A tryptophan in a loop marks a site that also holds leucines, a tyrosine and acidic side chains. The site belongs to the target, UPF0102 protein Greene101449_662 from Candidatus Peregrinibacteria, and the binder is a nanobody. All structures and binding outcomes here are computed, not measured.

Target: MADHLITGRNGEDVAMRYLLTSGYGLLGRNVRIARDELDLIVYDPVDGVIVFVEVKSRTINDPDFTPLLNFTDDKRACVARAAQRWIADQEKEWGWRIDLVLVAEGKVIDHLKDVNN

Starting nanobody, numbered sequentially: QVKLEESGGGLVQAGGSLRLSCAASERIPGINSAAWFRQAPGAEREFVAVINWDDGETYYADSVKGRFTISRDNAKVTVYLQMNNLKREDTAVYFCAVLEIYSSSRLSYIFHYWGQGTQVTVSS

Predicted structure:
């Protein structure tokens, strides 16, 4: 019980299971592209697009968390750059977006779609 | 060419049951998962249930938990949806979907297959 409240790895596992239970297909986790890292890469079969999911966890040690405040312009640019490079490696030109999944206390508390605008 | 064919839809009174079937025309070696989605008139297609092929784990939309059961026949790619205690809001076209994925960290081949849909109508 307590172990699930303290690790960022547990937050990624929670987000991954949430996405699977929402019908997404998992393509990759913790994928390194040059110096950047993509947390989760999933396929949205309804929209037919690739979704790069950034996972943000709140723990007891991080109680005041505003999702978009902590997804900075620099971080957004890094994720978008890595996403574009991953997409370029594919055999097909996929549509794609970046989503933000927020995890607190072992649960997904919000899923913000298309945060890269 | 893989084709998915749904069957088992129809008209049923509220509180009734239906069993949907979805059969693939051939084996799908890289099958990742199979799912049911539904679409009511004027609405977006929504997730209903999924079964992961490797471990058999199942997941359901909240609106159908406890009433619907997804299952499979591994020998053929055949997927079932047992729908019990049907409600008017379950009225929709139900679509079977199969994801076939071959993936590494940098390259994925994704094939998704959709059935043509089968109508489920729940009357009072």
């Amino acid at each position: 019980m307590a172990d699930h409240l303290i690790t960022g790895r547990n937050g990624e596992d929670v987000a991954m299971r949430y996405l699977l239970t929402s019908g997404y297909g998992l393509l990759g986790r913790n994928v390194r592209i040059a110096r950047d890292e993509l947390d989760l890469i999933v396929y949205d079969p309804v929209d037919g697009v690739i979704v790069f999911v950034e996972v943000k966890s709140r723990t007891i040690n991080d109680p005041d968390f505003t999702p978009l405040l902590n997804f900075t312009d620099d971080k957004r640019a890094c994720v978008a750059r890595a996403a574009q490079r991953w997409i370029a490696d594919q055999e097909k030109e996929w549509g794609w977006r970046i989503d933000l999944v927020l995890v607190a206390e072992g649960k997904v508390i919000d899923h913000l779609k298309d945060v890269n605008n | 060419q893989v084709k998915l064919e749904e069957s088992g839809g129809g008209l049923v009174q509220a509180g009734g049951s239906l069993r949907l079937s979805c059969a693939a025309s051939e084996r799908i070696p890289g099958i990742n998962s199979a799912a049911w989605f539904r679409q009511a008139p004027g609405a977006e297609r929504e997730f209903v249930a999924v079964i992961n092929w490797d471990d058999g784990e199942t997941y359901y939309a909240d609106s159908v938990k406890g009433r619907f059961t997804i299952s499979r026949d591994n020998a053929k790619v055949t997927v079932y949806l047992q729908m019990n205690n049907l409600k008017r809001e379950d009225t929709a076209v139900y679509f079977c979907a199969v994801l076939e994925i071959y993936s590494s960290s940098r390259l994925s081949y994704i094939f998704h297959y959709w059935g043509q849909g089968t109508q489920v109508t729940v009357s009072s």

## Position 110

Q: Is I110→D a predicted upgrade?

A: No, a downgrade. Binder I110, in CDR3, lies against target L27, Y43 and W94. With aspartate, the binder has no reliable pose, probably because this hydrophobic patch suits a charge poorly.

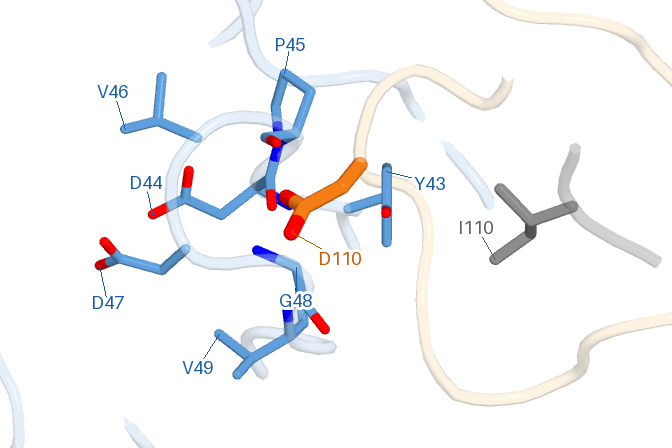
I110→D overlaid on the earlier pose near target Y43 to V49, with the old side chain gray, the new orange and target residues blue. Each close-up shows one of several predicted models, with close polar atoms joined by dashes; the discussion ignores those that don't recur across predictions.

## Positions 52 and 107

Q: With N52→L and L107→T, is the binder expected to hold on as well?

A: Yes, and far better. In CDR2, L52 grazes target L26, where asparagine had no stable contact. In CDR3, residue 107 trades target Q90 for E91. The framework also resettles, with binder F47 reaching target L20. Neither replacement can be credited alone, and both enter the running best.

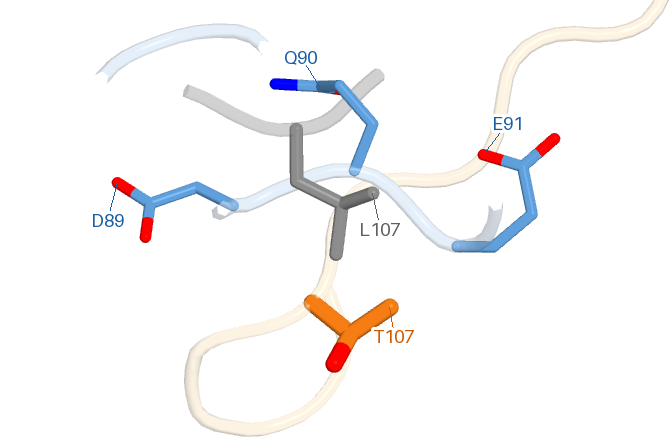
L107→T beside target D89, Q90 and E91, with the old binder overlaid on the new pose.

## Positions 107 and 109

Q: Is the T107→S, Y109→L mutant modelled as tighter or looser than the running best?

A: Much looser. Both original CDR3 residues rest on target E91, and the mutant cannot be placed with confidence. Trimming both side chains may leave too little support there.

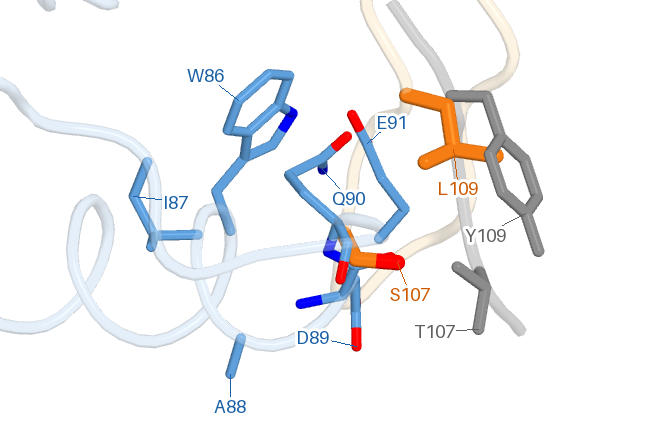
T107→S and Y109→L overlaid on the earlier pose near target W86 to E91.

## Positions 32, 108 and 109

Q: Do N32→I, S108→D and Y109→N damage predicted binding?

A: They do; binding suffers and the pose changes. In CDR1, residue 32 moves from grazing target L26 to lying against L27. Binder 108 loses its backbone hydrogen bonds to target D89 and E91, while 109 leaves E91 and only brushes W94. The new aspartate may be repelled by that acidic stretch.

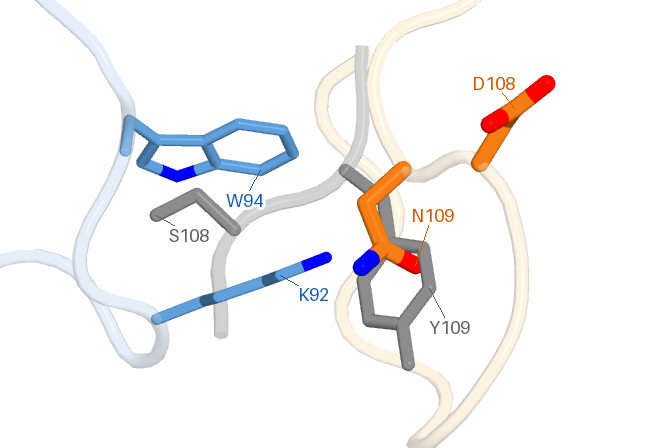
S108→D and Y109→N near target K92 and W94, with the old binder overlaid on the new pose.

## Position 99

Q: Is the L99→F mutant predicted to be the better binder?

A: No, far worse. Binder L99, in CDR3, fits against G25 and L27 on a target strand. Phenylalanine yields no dependable pose, suggesting that the ring is too bulky here.

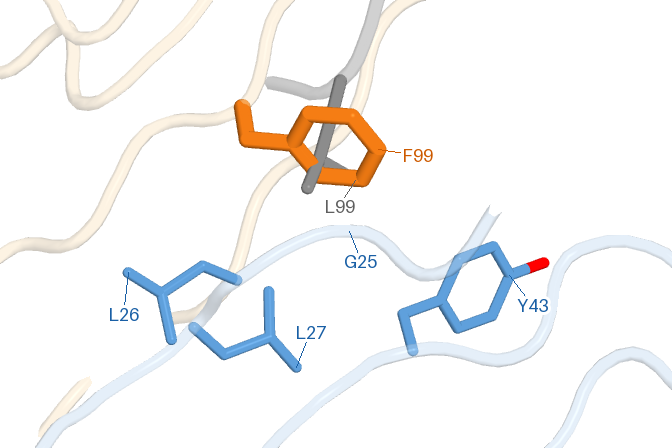
L99→F with target G25, L26, L27 and Y43.

## Position 59

Q: Does Y59→D come out as a computed upgrade?

A: No, a downgrade. Binder Y59, in CDR2, covers M16, R17 and L20 on a target helix, whereas aspartate meets only T21. The pose shifts: binder L99 and I110 gain target Y43, but S108 loses both backbone hydrogen bonds. The broad ring probably helps position the whole nanobody.

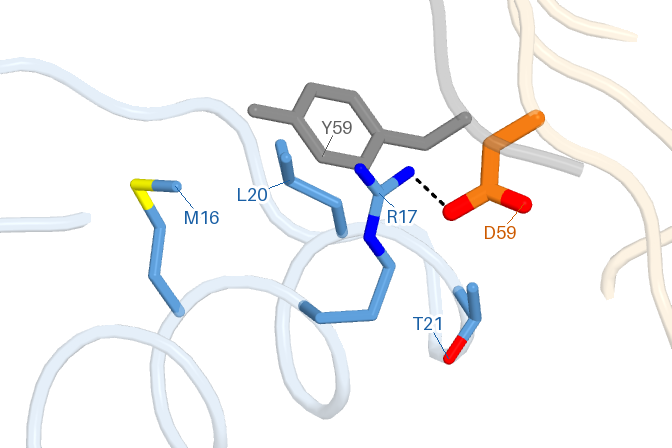
Y59→D with target M16, R17, L20 and T21.

## Positions 101 and 109

Q: Should the I101→M, Y109→R mutant hold on as well, by prediction?

A: Yes, and even better. In CDR3, M101 keeps isoleucine's contact with target L27, while R109 stays on E91 and adds a salt bridge. Binder N32 also gains a hydrogen bond to the target L26 backbone. Charge pairing plausibly helps, though its share is not isolated. Both replacements join the running best.

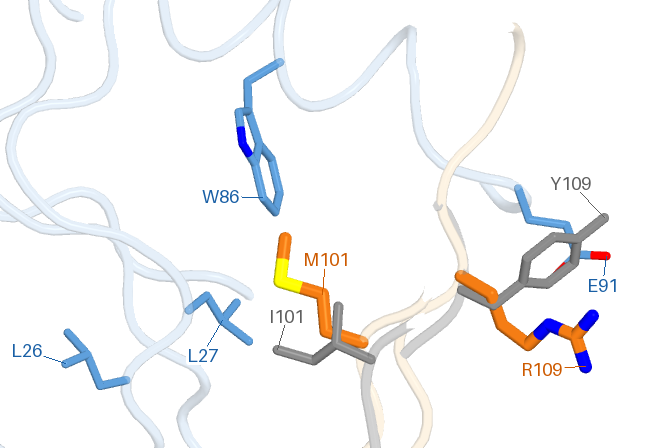
I101→M and Y109→R with target L26, L27, W86 and E91.

## Position 32

Q: Is N32→D expected to make binding tighter or looser?

A: Far looser. Binder N32 hydrogen-bonds to the target L26 backbone, and the aspartate mutant finds no convincing pose. A charge on so short a side chain may sit badly here, but the contacts do not settle the cause.

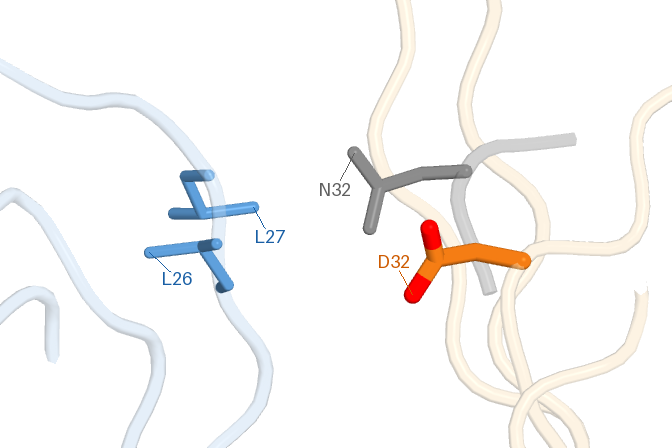
N32→D with target L26 and L27.

## Positions 108 and 109

Q: Do S108→H and R109→N harm modelled binding?

A: They don't; binding is about the same, and the running best stands. Binder H108 keeps the backbone hydrogen bonds to target D89 and E91, which need no particular side chain. N109 swaps the E91 salt bridge for a hydrogen bond, so a neutral polar partner appears workable.

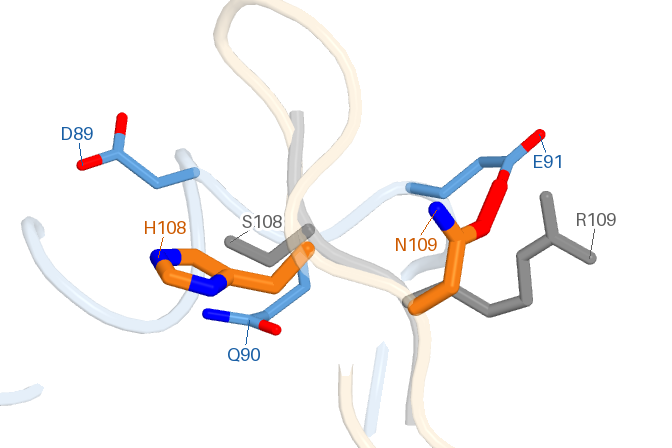
S108→H and R109→N with target D89, Q90 and E91.

## Positions 59 and 110

Q: Do Y59→V and I110→H give a better predicted binder?

A: No, a much worse one, with no trustworthy pose. Valine shrinks the cover over target M16, R17 and L20, while histidine brings polarity to the spot against L27, W86 and W94. Either could be responsible.

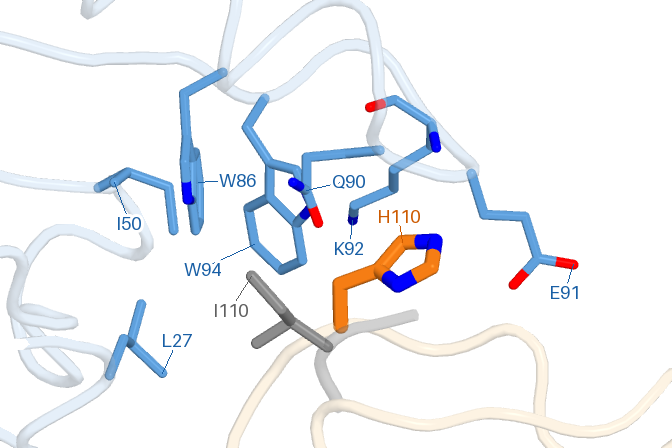
I110→H overlaid on the earlier pose near target L27, W86 and W94.

## Position 99 again

Q: Is L99→R an upgrade in the predictions?

A: No, a large downgrade. Binder L99 now contacts target G25, L27 and Y43, and arginine leaves the pose uncertain. Together with the phenylalanine result, this suggests a snug space for a modest hydrophobic side chain.

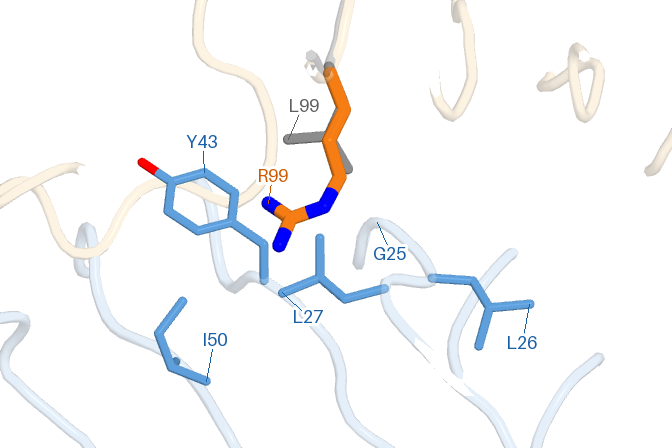
L99→R overlaid on the earlier pose near target G25, L27 and Y43.

## Position 107

Q: Is the T107→K mutant computed to keep its hold on the target?

A: Yes, and to strengthen it. Binder T107 only skims target D89 and E91. Lysine lies along D89, Q90 and E91 and hydrogen-bonds to the A88 backbone. Its reach and positive charge likely suit this acidic end of the helix. This mutant becomes the running best.

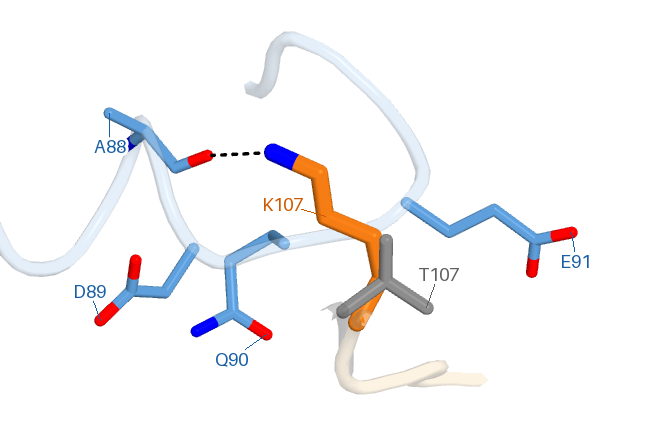
T107→K with target A88, D89, Q90 and E91.

## Position 109

Q: Against the running best, is R109→P predicted to bind more tightly or more loosely?

A: More loosely. Binder R109 by now just brushes target E91, and proline makes fuller contact there. Elsewhere, however, binder V50, Y59 and M101 lose target L20, M16 and W86, respectively. Proline's rigid backbone may distort CDR3.

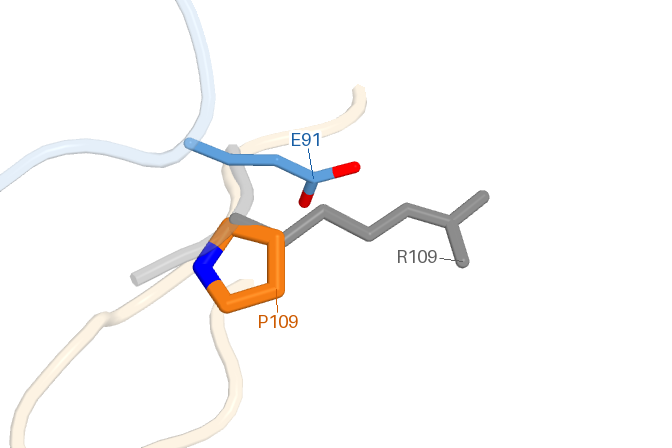
R109→P with target E91.

## Positions 32, 106 and 112

Q: Do N32→E, R106→S and H112→Q hurt expected binding?

A: They don't; binding holds about level, and the running best is unchanged. Binder E32 gives up the backbone hydrogen bond and grazes target L26 and L27, so that bond seems dispensable. In CDR3, S106 brushes target D89, where arginine had no lasting contact, and Q112 keeps Y43 but loses P45.

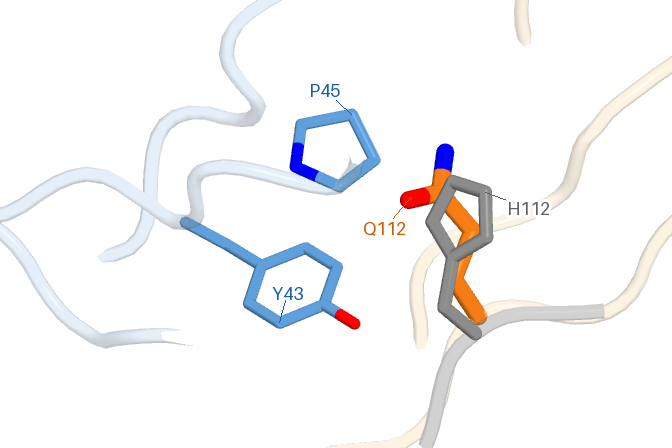
H112→Q with target Y43 and P45.

## Positions 32, 106 and 111

Q: Is the N32→E, R106→S, F111→N mutant predicted to be the better binder?

A: Yes, better. Binder E32 and S106 lightly touch target L26 and D89, and CDR3 residue 111 has no steady contact before or after. Binder L52 takes over target L20 from V50, Y59 loses M16, and K65 nears the like-charged R17. These contacts do not explain the gain. Relative to the previous mutant, retaining H112 or introducing N111 could account for it. All three replacements are kept.

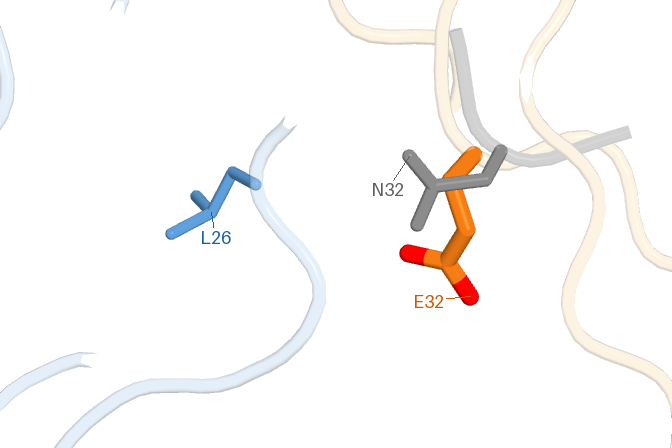
N32→E with target L26.

## What the target wants

The last mutant is the overall best, with a confidently modelled interface and far better predicted binding than the start. It carries N32→E, N52→L, I101→M, R106→S, L107→K, Y109→R and F111→N.

Final nanobody: QVKLEESGGGLVQAGGSLRLSCAASERIPGIESAAWFRQAPGAEREFVAVILWDDGETYYADSVKGRFTISRDNAKVTVYLQMNNLKREDTAVYFCAVLEMYSSSSKSRINHYWGQGTQVTVSS

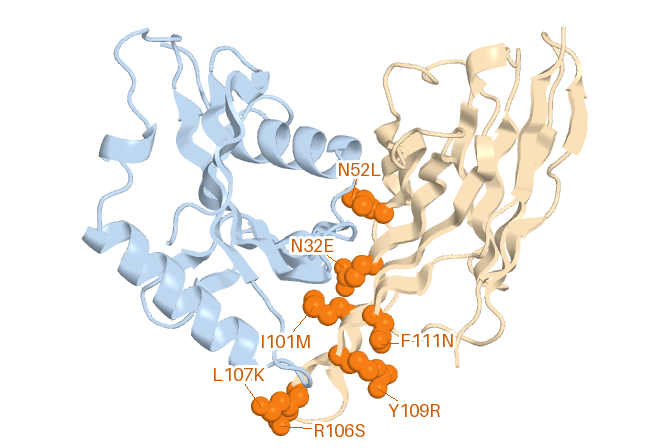
The final complex, with the target pale blue, the binder pale orange and side chains that differ from the start as orange spheres.

The predictions favor hydrophobic side chains around target L27: leucine at binder 99, methionine or isoleucine at 101, and isoleucine at 110, which also reaches W86 and W94. Binder F47, L52 and the aromatic Y59 cover the helix around target L20, while H112 and W114 meet target P45.

Along target A88 to E91, they favor lysine at binder 107, backbone hydrogen bonds from 108, and arginine or another polar partner at 109. They disfavor bulk or charge at 99, aspartate at 32, 59 or 110, and proline at 109.